Substitutions in a minibinder against a T9SS C-terminal target domain-containing protein

The target was the T9SS C-terminal target domain-containing protein from Chryseotalea sanaruensis.

Target sequence: MTNARSLQITPDCDQFNVKVTVDQNNKVVLEVTGLKGKQLLHLVGNKGFAKQNISEEELNNLGKGSYVLIVIDQKGSENFCQKHVDFTIN

Starting binder sequence: MSNREFLRRLRERLGWTREDLRRVVERLFREFGLDSLARFFRRHFGSMSDRQAVSILTILLAAAAFGRSERRRRRIERIIDEAIRRAQ

Co-folded model of the target and the binder:
Amino acid sequence: MTNARSLQITPDCDQFNVKVTVDQNNKVVLEVTGLKGKQLLHLVGNKGFAKQNISEEELNNLGKGSYVLIVIDQKGSENFCQKHVDFTIN
Amino acid sequence: MSNREFLRRLRERLGWTREDLRRVVERLFREFGLDSLARFFRRHFGSMSDRQAVSILTILLAAAAFGRSERRRRRIERIIDEAIRRAQ
């Protein structure tokens, strides 16, 4: 029986840290520490807005709204760390 | 973050309706090239709980990491198909 554990974030993610700040020019600054594998970015926002595999450039072209950035450290095919960070563009 | 907490953020912080959730999950299936699963999801969404639908959303969001090889893509398809079938 295949269980969802193969897609779960491992408990060993304490070194993976993500901080998002929005500067006074509405530029999104993403700071990632402890990244061991490939960084993946997904974004959800107001009223069903969702995009996968966005770039940092796309983060700086966002419209006004509330967002949750999903940052994944893909360390292996079934080995992920994931953090969610809220931010707002006014 | 748990799926329950994620659902809360989608609804309370981001104003998602249940219809928003349906549209996004269905679109993500199509972006993965999983059109048959998208149609299956649409047909059965009415009997699906919000928690079940969010678990599928979480799988699809994480599964973006697998989309670089055909083997990993097939594995993603199998896991999602099992999750959808169990949601019934």

All structures and changes in binding described here were predicted computationally, not observed in experiments.

Trial 1 changed binder aspartate 20 to proline, phenylalanine 32 to methionine and isoleucine 79 to phenylalanine, and came out far behind the starting design in the prediction. In helix 2, Asp20 had rested against target Lys47 and Gly48, and Phe32 against target Gln52; Ile79 had no lasting contact. The variant could not be placed reliably on the target. Proline may have disrupted the helix, although its effect was not isolated.

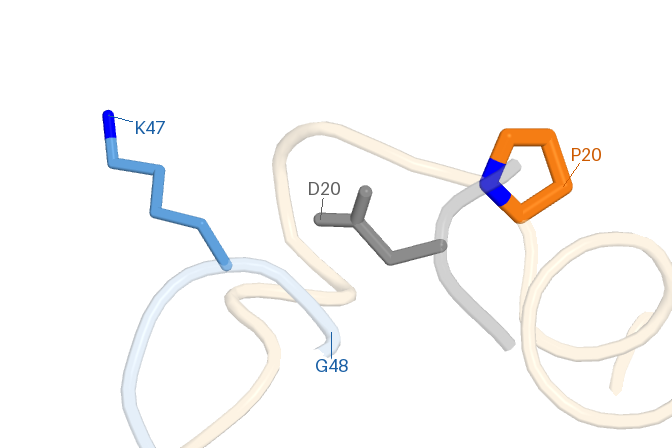
Aspartate 20 to proline, overlaid on the earlier pose, with the old side chain in gray, the new one in orange and target Lys47 and Gly48 in blue. Throughout, dashed lines are the polar contacts of just the one model drawn; a bond that most other predictions lack is treated as absent in the text.

In trial 2, arginine 13 to tyrosine with leucine 14 to tryptophan was computed to be strongly unfavorable. From binder helix 1, Arg13 had formed a salt bridge with target Asp86 and hydrogen bonds to Thr88 and the Phe87 backbone. Binder Leu14 had lain against target Val44, Gly45, Ser66 and Tyr67. No dependable binding pose emerged, plausibly because of the lost charge, the added bulk or both.

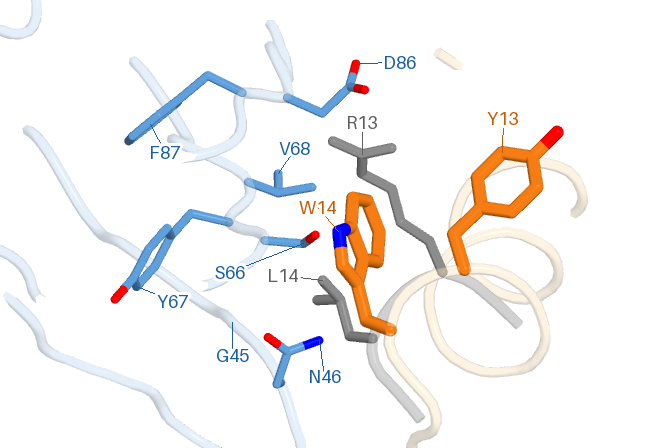
Leucine 14 to tryptophan and arginine 13 to tyrosine, near target Gly45, Ser66, Tyr67 and Asp86.

Trial 3 combined aspartate 20 to serine with arginine 75 to histidine and came out behind in the prediction. Binder Arg75, in helix 5, had no persistent target contact at this stage. The variant's position was uncertain, so it was unclear whether serine preserved the contacts with target Lys47 and Gly48.

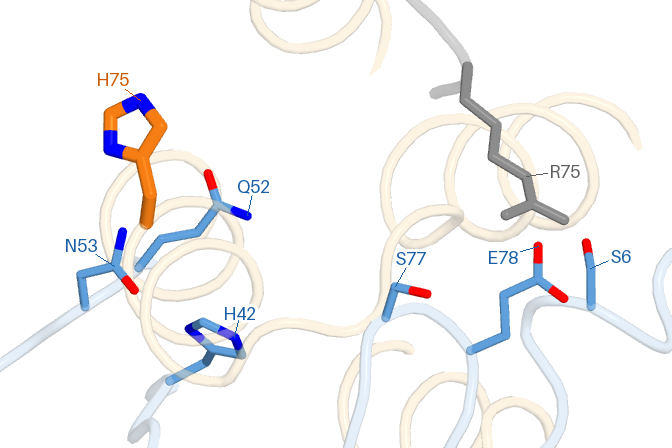
Arginine 75 to histidine, overlaid on the earlier pose, with target Ser6, Ser77 and Glu78.

Arginine 13 to leucine, glycine 15 to alanine and leucine 28 to methionine, tested in trial 4, were together computed to be very unfavorable. The binder's loop residue Gly15 had only grazed target Lys47, while its Leu28 had touched target Gln52. No reliable complex was obtained. Leucine at position 13 could not supply a salt bridge to target Asp86, which offered one possible explanation.

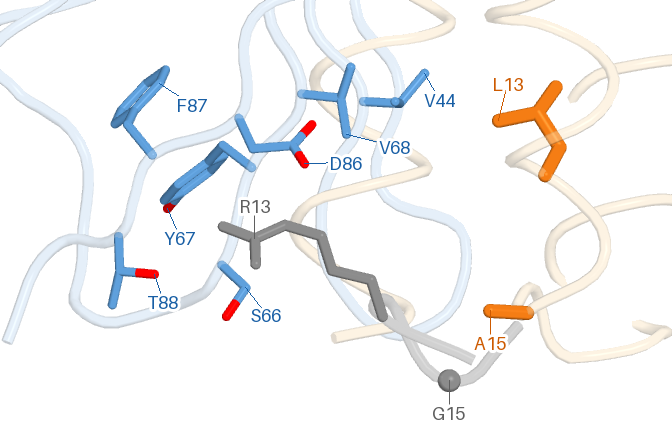
Arginine 13 to leucine and glycine 15 to alanine, overlaid on the earlier pose, near target Ser66, Asp86 and Thr88.

Trial 5 changed only leucine 28 to phenylalanine and came out far ahead in the prediction. From helix 2, the ring covered target Ala50 as well as Gln52, suggesting that a broad, flat side chain suited this strand. Binder Glu31 gained a hydrogen bond to target Gln52, and binder Arg9 settled against target Asp86. Although binder Leu60 lost its backbone bond to target Gln52 and binder Ala65 its contact with target Phe80, this became the best design so far.

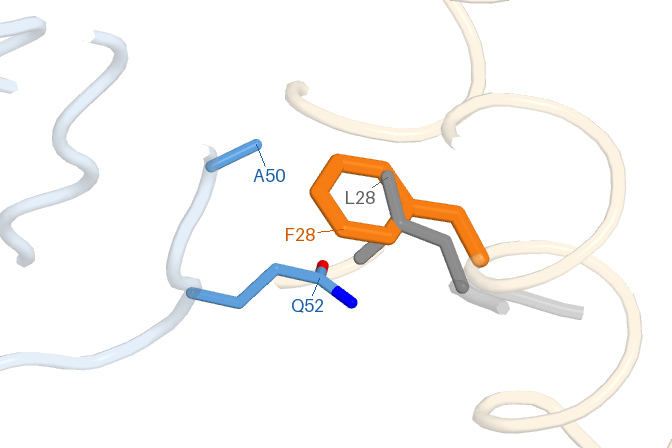
Leucine 28 to phenylalanine, beside target Ala50 and Gln52.

Built on that design, trial 6 changed arginine 9 to lysine, alanine 62 to methionine and alanine 65 to isoleucine, and came out about level in the prediction. Lysine preserved the salt bridge to target Asp86. In binder helix 4, Met62 added contact with target Ile72, and binder Ile65 newly reached target Leu40, Ile72 and Phe80. The extra hydrophobic contact brought no net predicted benefit, and the substitutions were not kept.

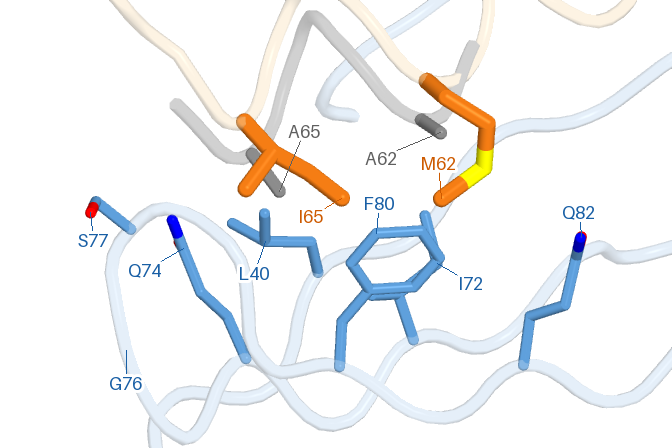
Alanine 65 to isoleucine and alanine 62 to methionine, near target Leu40, Ile72, Gln74 and Phe80.

Trial 7, comprising valine 24 to alanine, leucine 60 to methionine and phenylalanine 66 to leucine, was computed to be strongly unfavorable. Valine had contacted target Gly48 and Ala50, phenylalanine had covered target Ser77 and Phe80, and leucine had only brushed target Gln52. The variant had no well-defined pose, perhaps because smaller side chains weakened two separate patches at once.

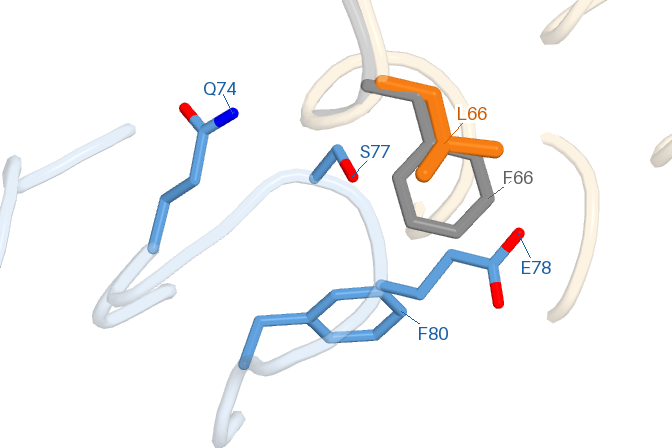
Phenylalanine 66 to leucine, near target Gln74, Ser77, Glu78 and Phe80.

In trial 8, the single substitution of leucine 14 to isoleucine came out far behind in the prediction. Isoleucine retained leucine's side-chain contacts and added target Val68, but the backbone hydrogen bond to target Lys47 gave way to one with Asn46. Binder Arg13 also lost its bond to the target Phe87 backbone, and binder Phe6 shifted from target Val44 to Ile70. Branching next to the backbone may have altered how helix 1 was seated.

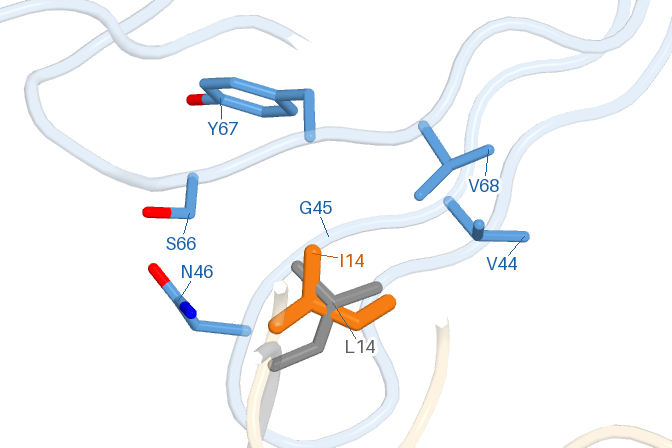
Leucine 14 to isoleucine, among target Val44, Gly45, Asn46, Ser66, Tyr67 and Val68.

Trial 9 changed arginine 13 to tyrosine, phenylalanine 32 to methionine and arginine 75 to asparagine, a combination computed to be highly unfavorable. In the best design so far, these arginines formed salt bridges with target Asp86 and Glu78, respectively, and the phenylalanine touched target Gln52. Removing both charges was a plausible cause, but the new contacts could not be assigned with confidence.

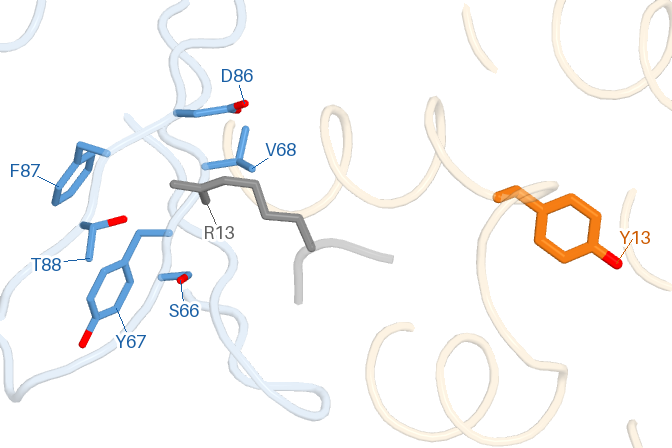
Arginine 13 to tyrosine, overlaid on the earlier pose, near target Tyr67, Asp86, Phe87 and Thr88.

With valine 24 to proline, leucine 61 to phenylalanine and alanine 62 to valine, trial 10 came out far behind in the prediction. Binder Leu61 and Ala62 had rested on target His42 and Phe80, respectively. The variant found no convincing pose. Proline within helix 2, facing target Gly48 and Ala50, was a likely source of disruption, and the other substitutions could not be judged separately.

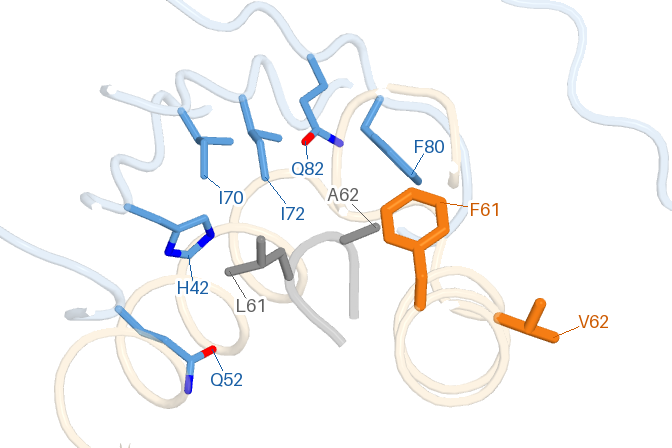
Leucine 61 to phenylalanine and alanine 62 to valine, overlaid on the earlier pose, near target His42, Ile70 and Phe80.

Trial 11 tested arginine 13 to histidine alone, which was computed to be strongly unfavorable. Histidine touched target Ser66 and Asp86 but lost the salt bridge, along with the hydrogen bonds to target Thr88 and the Tyr67 and Phe87 backbones. Since histidine is shorter and mostly uncharged, the result suggested a need for a long, positive side chain, consistent with the tyrosine and leucine variants.

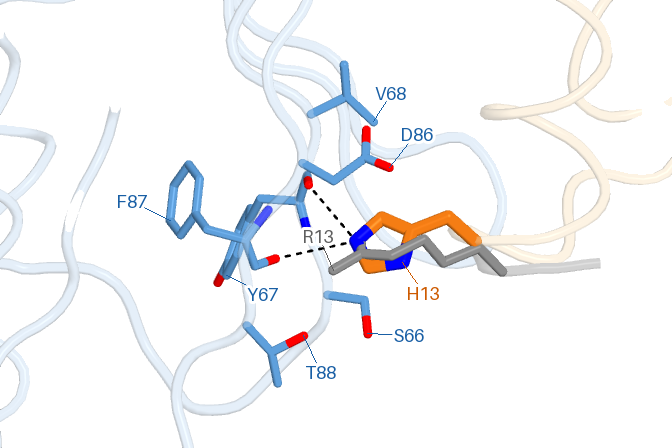
Arginine 13 to histidine, near target Ser66, Tyr67, Asp86, Phe87 and Thr88.

Leucine 10 to phenylalanine and alanine 62 to glutamine left trial 12 far behind in the prediction. The two positions kept their respective target partners, Val44 and Phe80, while binder Phe6 lost contact with target Val44. These modest differences did not explain so large a setback.

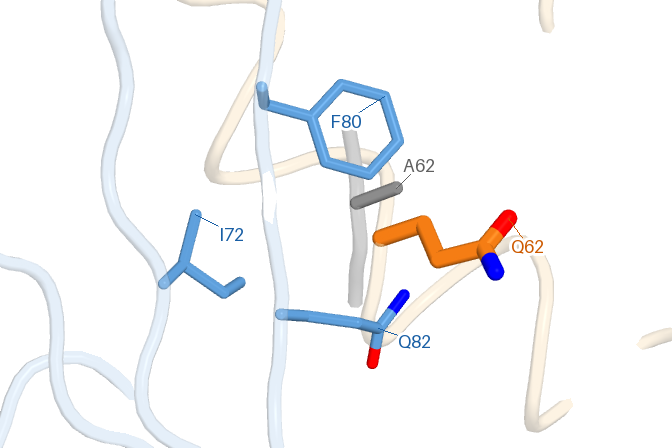
Alanine 62 to glutamine, near target Ile72, Phe80 and Gln82.

Trial 13 paired threonine 58 to asparagine with isoleucine 79 to glutamine and was computed to be favorable. Neither binder position, in helices 4 and 5 respectively, held a consistent target contact before or after, so the contacts did not account for the gain. Both substitutions were carried forward into the best design so far.

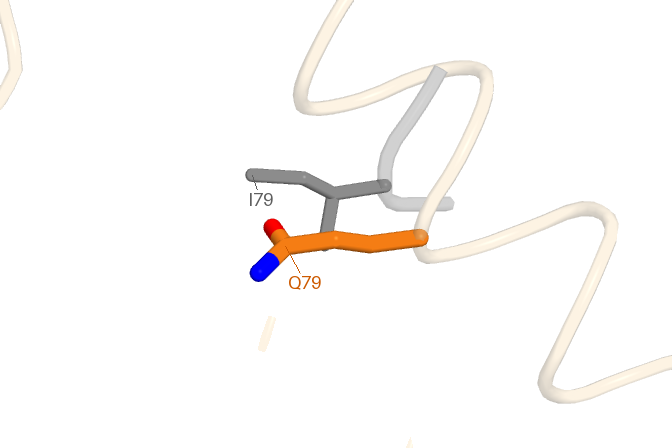
Isoleucine 79 to glutamine, with no target residue near enough to be drawn.

In trial 14, leucine 14 to phenylalanine with alanine 62 to aspartate came out far behind in the prediction. Binder Phe14 kept the backbone bond to target Lys47 but exchanged contact with target Val44 for Asn46, and binder Asp62 left target Phe80 to hydrogen-bond with Gln82. Binder Phe6, Leu10 and Arg13 lost interactions with target His84, Val44 and Thr88, respectively. The larger ring may have displaced helix 1, although the new charge could also have contributed.

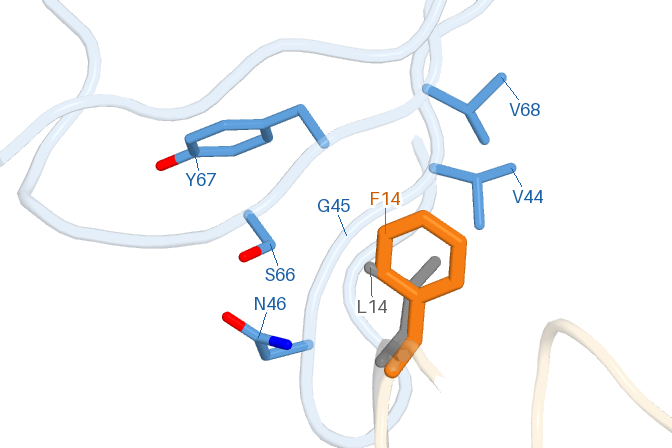
Leucine 14 to phenylalanine, among target Val44, Gly45, Asn46, Ser66, Tyr67 and Val68.

Trial 15 changed arginine 9 to valine, arginine 13 to lysine and leucine 61 to phenylalanine, and came out ahead in the prediction. Binder Phe61 kept the packing and backbone bond with target His42 and extended to Val44, Gln52 and Ile70. Binder Asn58 gained hydrogen bonds to target Gln82 and His84. Lysine retained its position's salt bridge to target Asp86, though not the bond to Thr88, whereas valine gave up the other bridge to Asp86. Broader aromatic packing may have outweighed these losses, but no substitution was isolated. All three entered the best design so far.

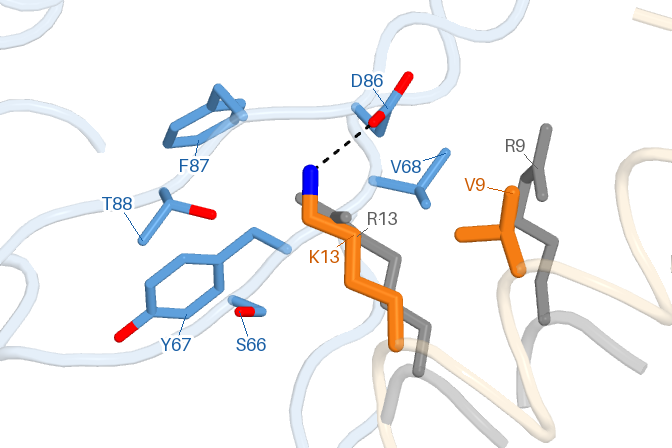
Arginine 13 to lysine and arginine 9 to valine, near target Ser66, Val68, Asp86 and Thr88.

Phenylalanine 6 to tyrosine, phenylalanine 61 to leucine and glutamate 82 to methionine were computed to be unfavorable in trial 16. Binder Leu61 no longer reached target Val44 or Gln52, binder Tyr6 also lost Val44, and binder Asn58 lost its bond to target Gln82. Methionine gave up only a marginal contact with target Asn3. The result supported, without proving, a benefit from the ring at position 61.

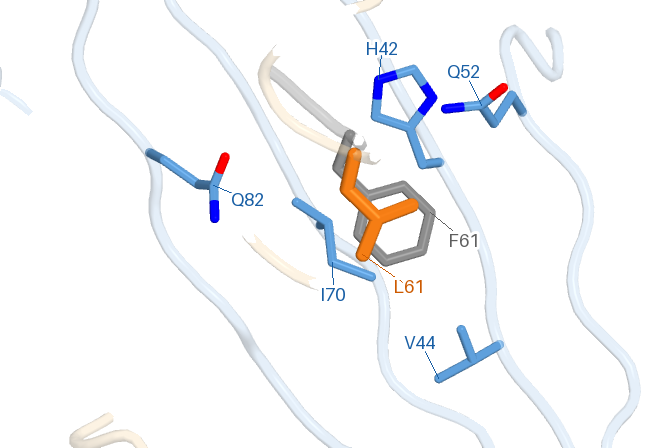
Phenylalanine 61 to leucine, near target His42, Val44, Gln52, Ile70 and Gln82.

Trial 17 changed glutamate 12 to arginine, aspartate 20 to asparagine and phenylalanine 66 to methionine, and was computed to be roughly neutral. Position 12 had no stable target contact in either form. Binder Asn20 touched target Lys47 in addition to Gly48, while binder Met66 kept target Phe80 but lost Ser77. These changes may have been minor or may have offset one another, and they were not retained.

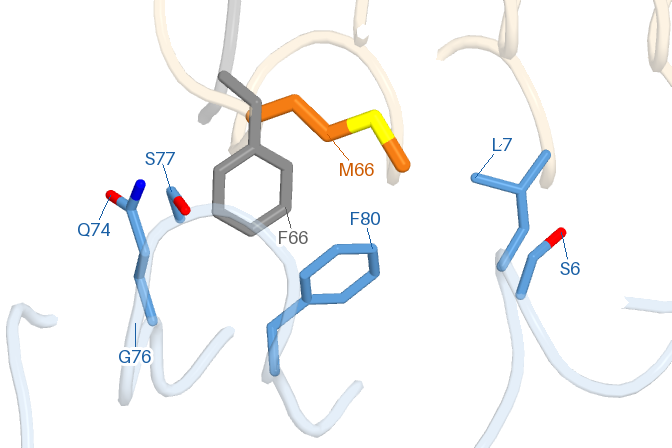
Phenylalanine 66 to methionine, near target Gln74, Ser77 and Phe80.

The best design overall was that of trial 15, which came out far ahead of the start in the prediction and had a confidently modelled interface. It differed from the start by Val9, Lys13, Phe28, Asn58, Phe61 and Gln79.

Final binder sequence: MSNREFLRVLREKLGWTREDLRRVVERFFREFGLDSLARFFRRHFGSMSDRQAVSILNILFAAAAFGRSERRRRRIERQIDEAIRRAQ

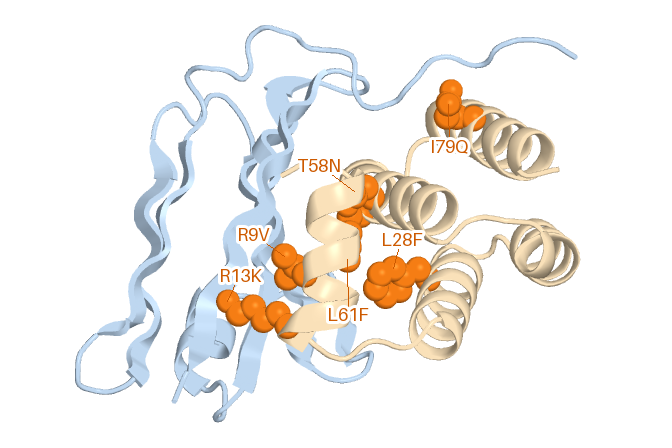
The final complex, with the target in pale blue, the binder in pale orange and the side chains that differ from the start as orange spheres.

Overall, the predictions favored a binder that laid nonpolar side chains across the target's strands and offered a long, positive side chain, arginine or lysine at position 13, to target Asp86. They favored leucine at binder position 14, against target Val44 and Gly45, with its backbone bonded to target Lys47. Phenylalanine at position 28, over target Ala50 and Gln52, gave the clearest predicted gain. Combined substitutions also supported phenylalanine at position 61, spanning target His42, Val44, Gln52 and Ile70, and the pair of binder Asn58 and Gln79. Binder Phe6, Trp16, Val24, Phe32 and Phe66 supplied further packing, and binder Arg75 paired with target Glu78, although none was tested alone.

The predictions disfavored removing the charge at position 13 or reshaping Leu14, even to isoleucine. Less certainly, because other substitutions accompanied them, they disfavored proline in helix 2 and polar residues at position 62, facing target Phe80. Added hydrophobic bulk near target Ile72 and Phe80 was tolerated in one combination but gave no predicted advantage, suggesting that the shape and placement of a side chain mattered more than added contact alone.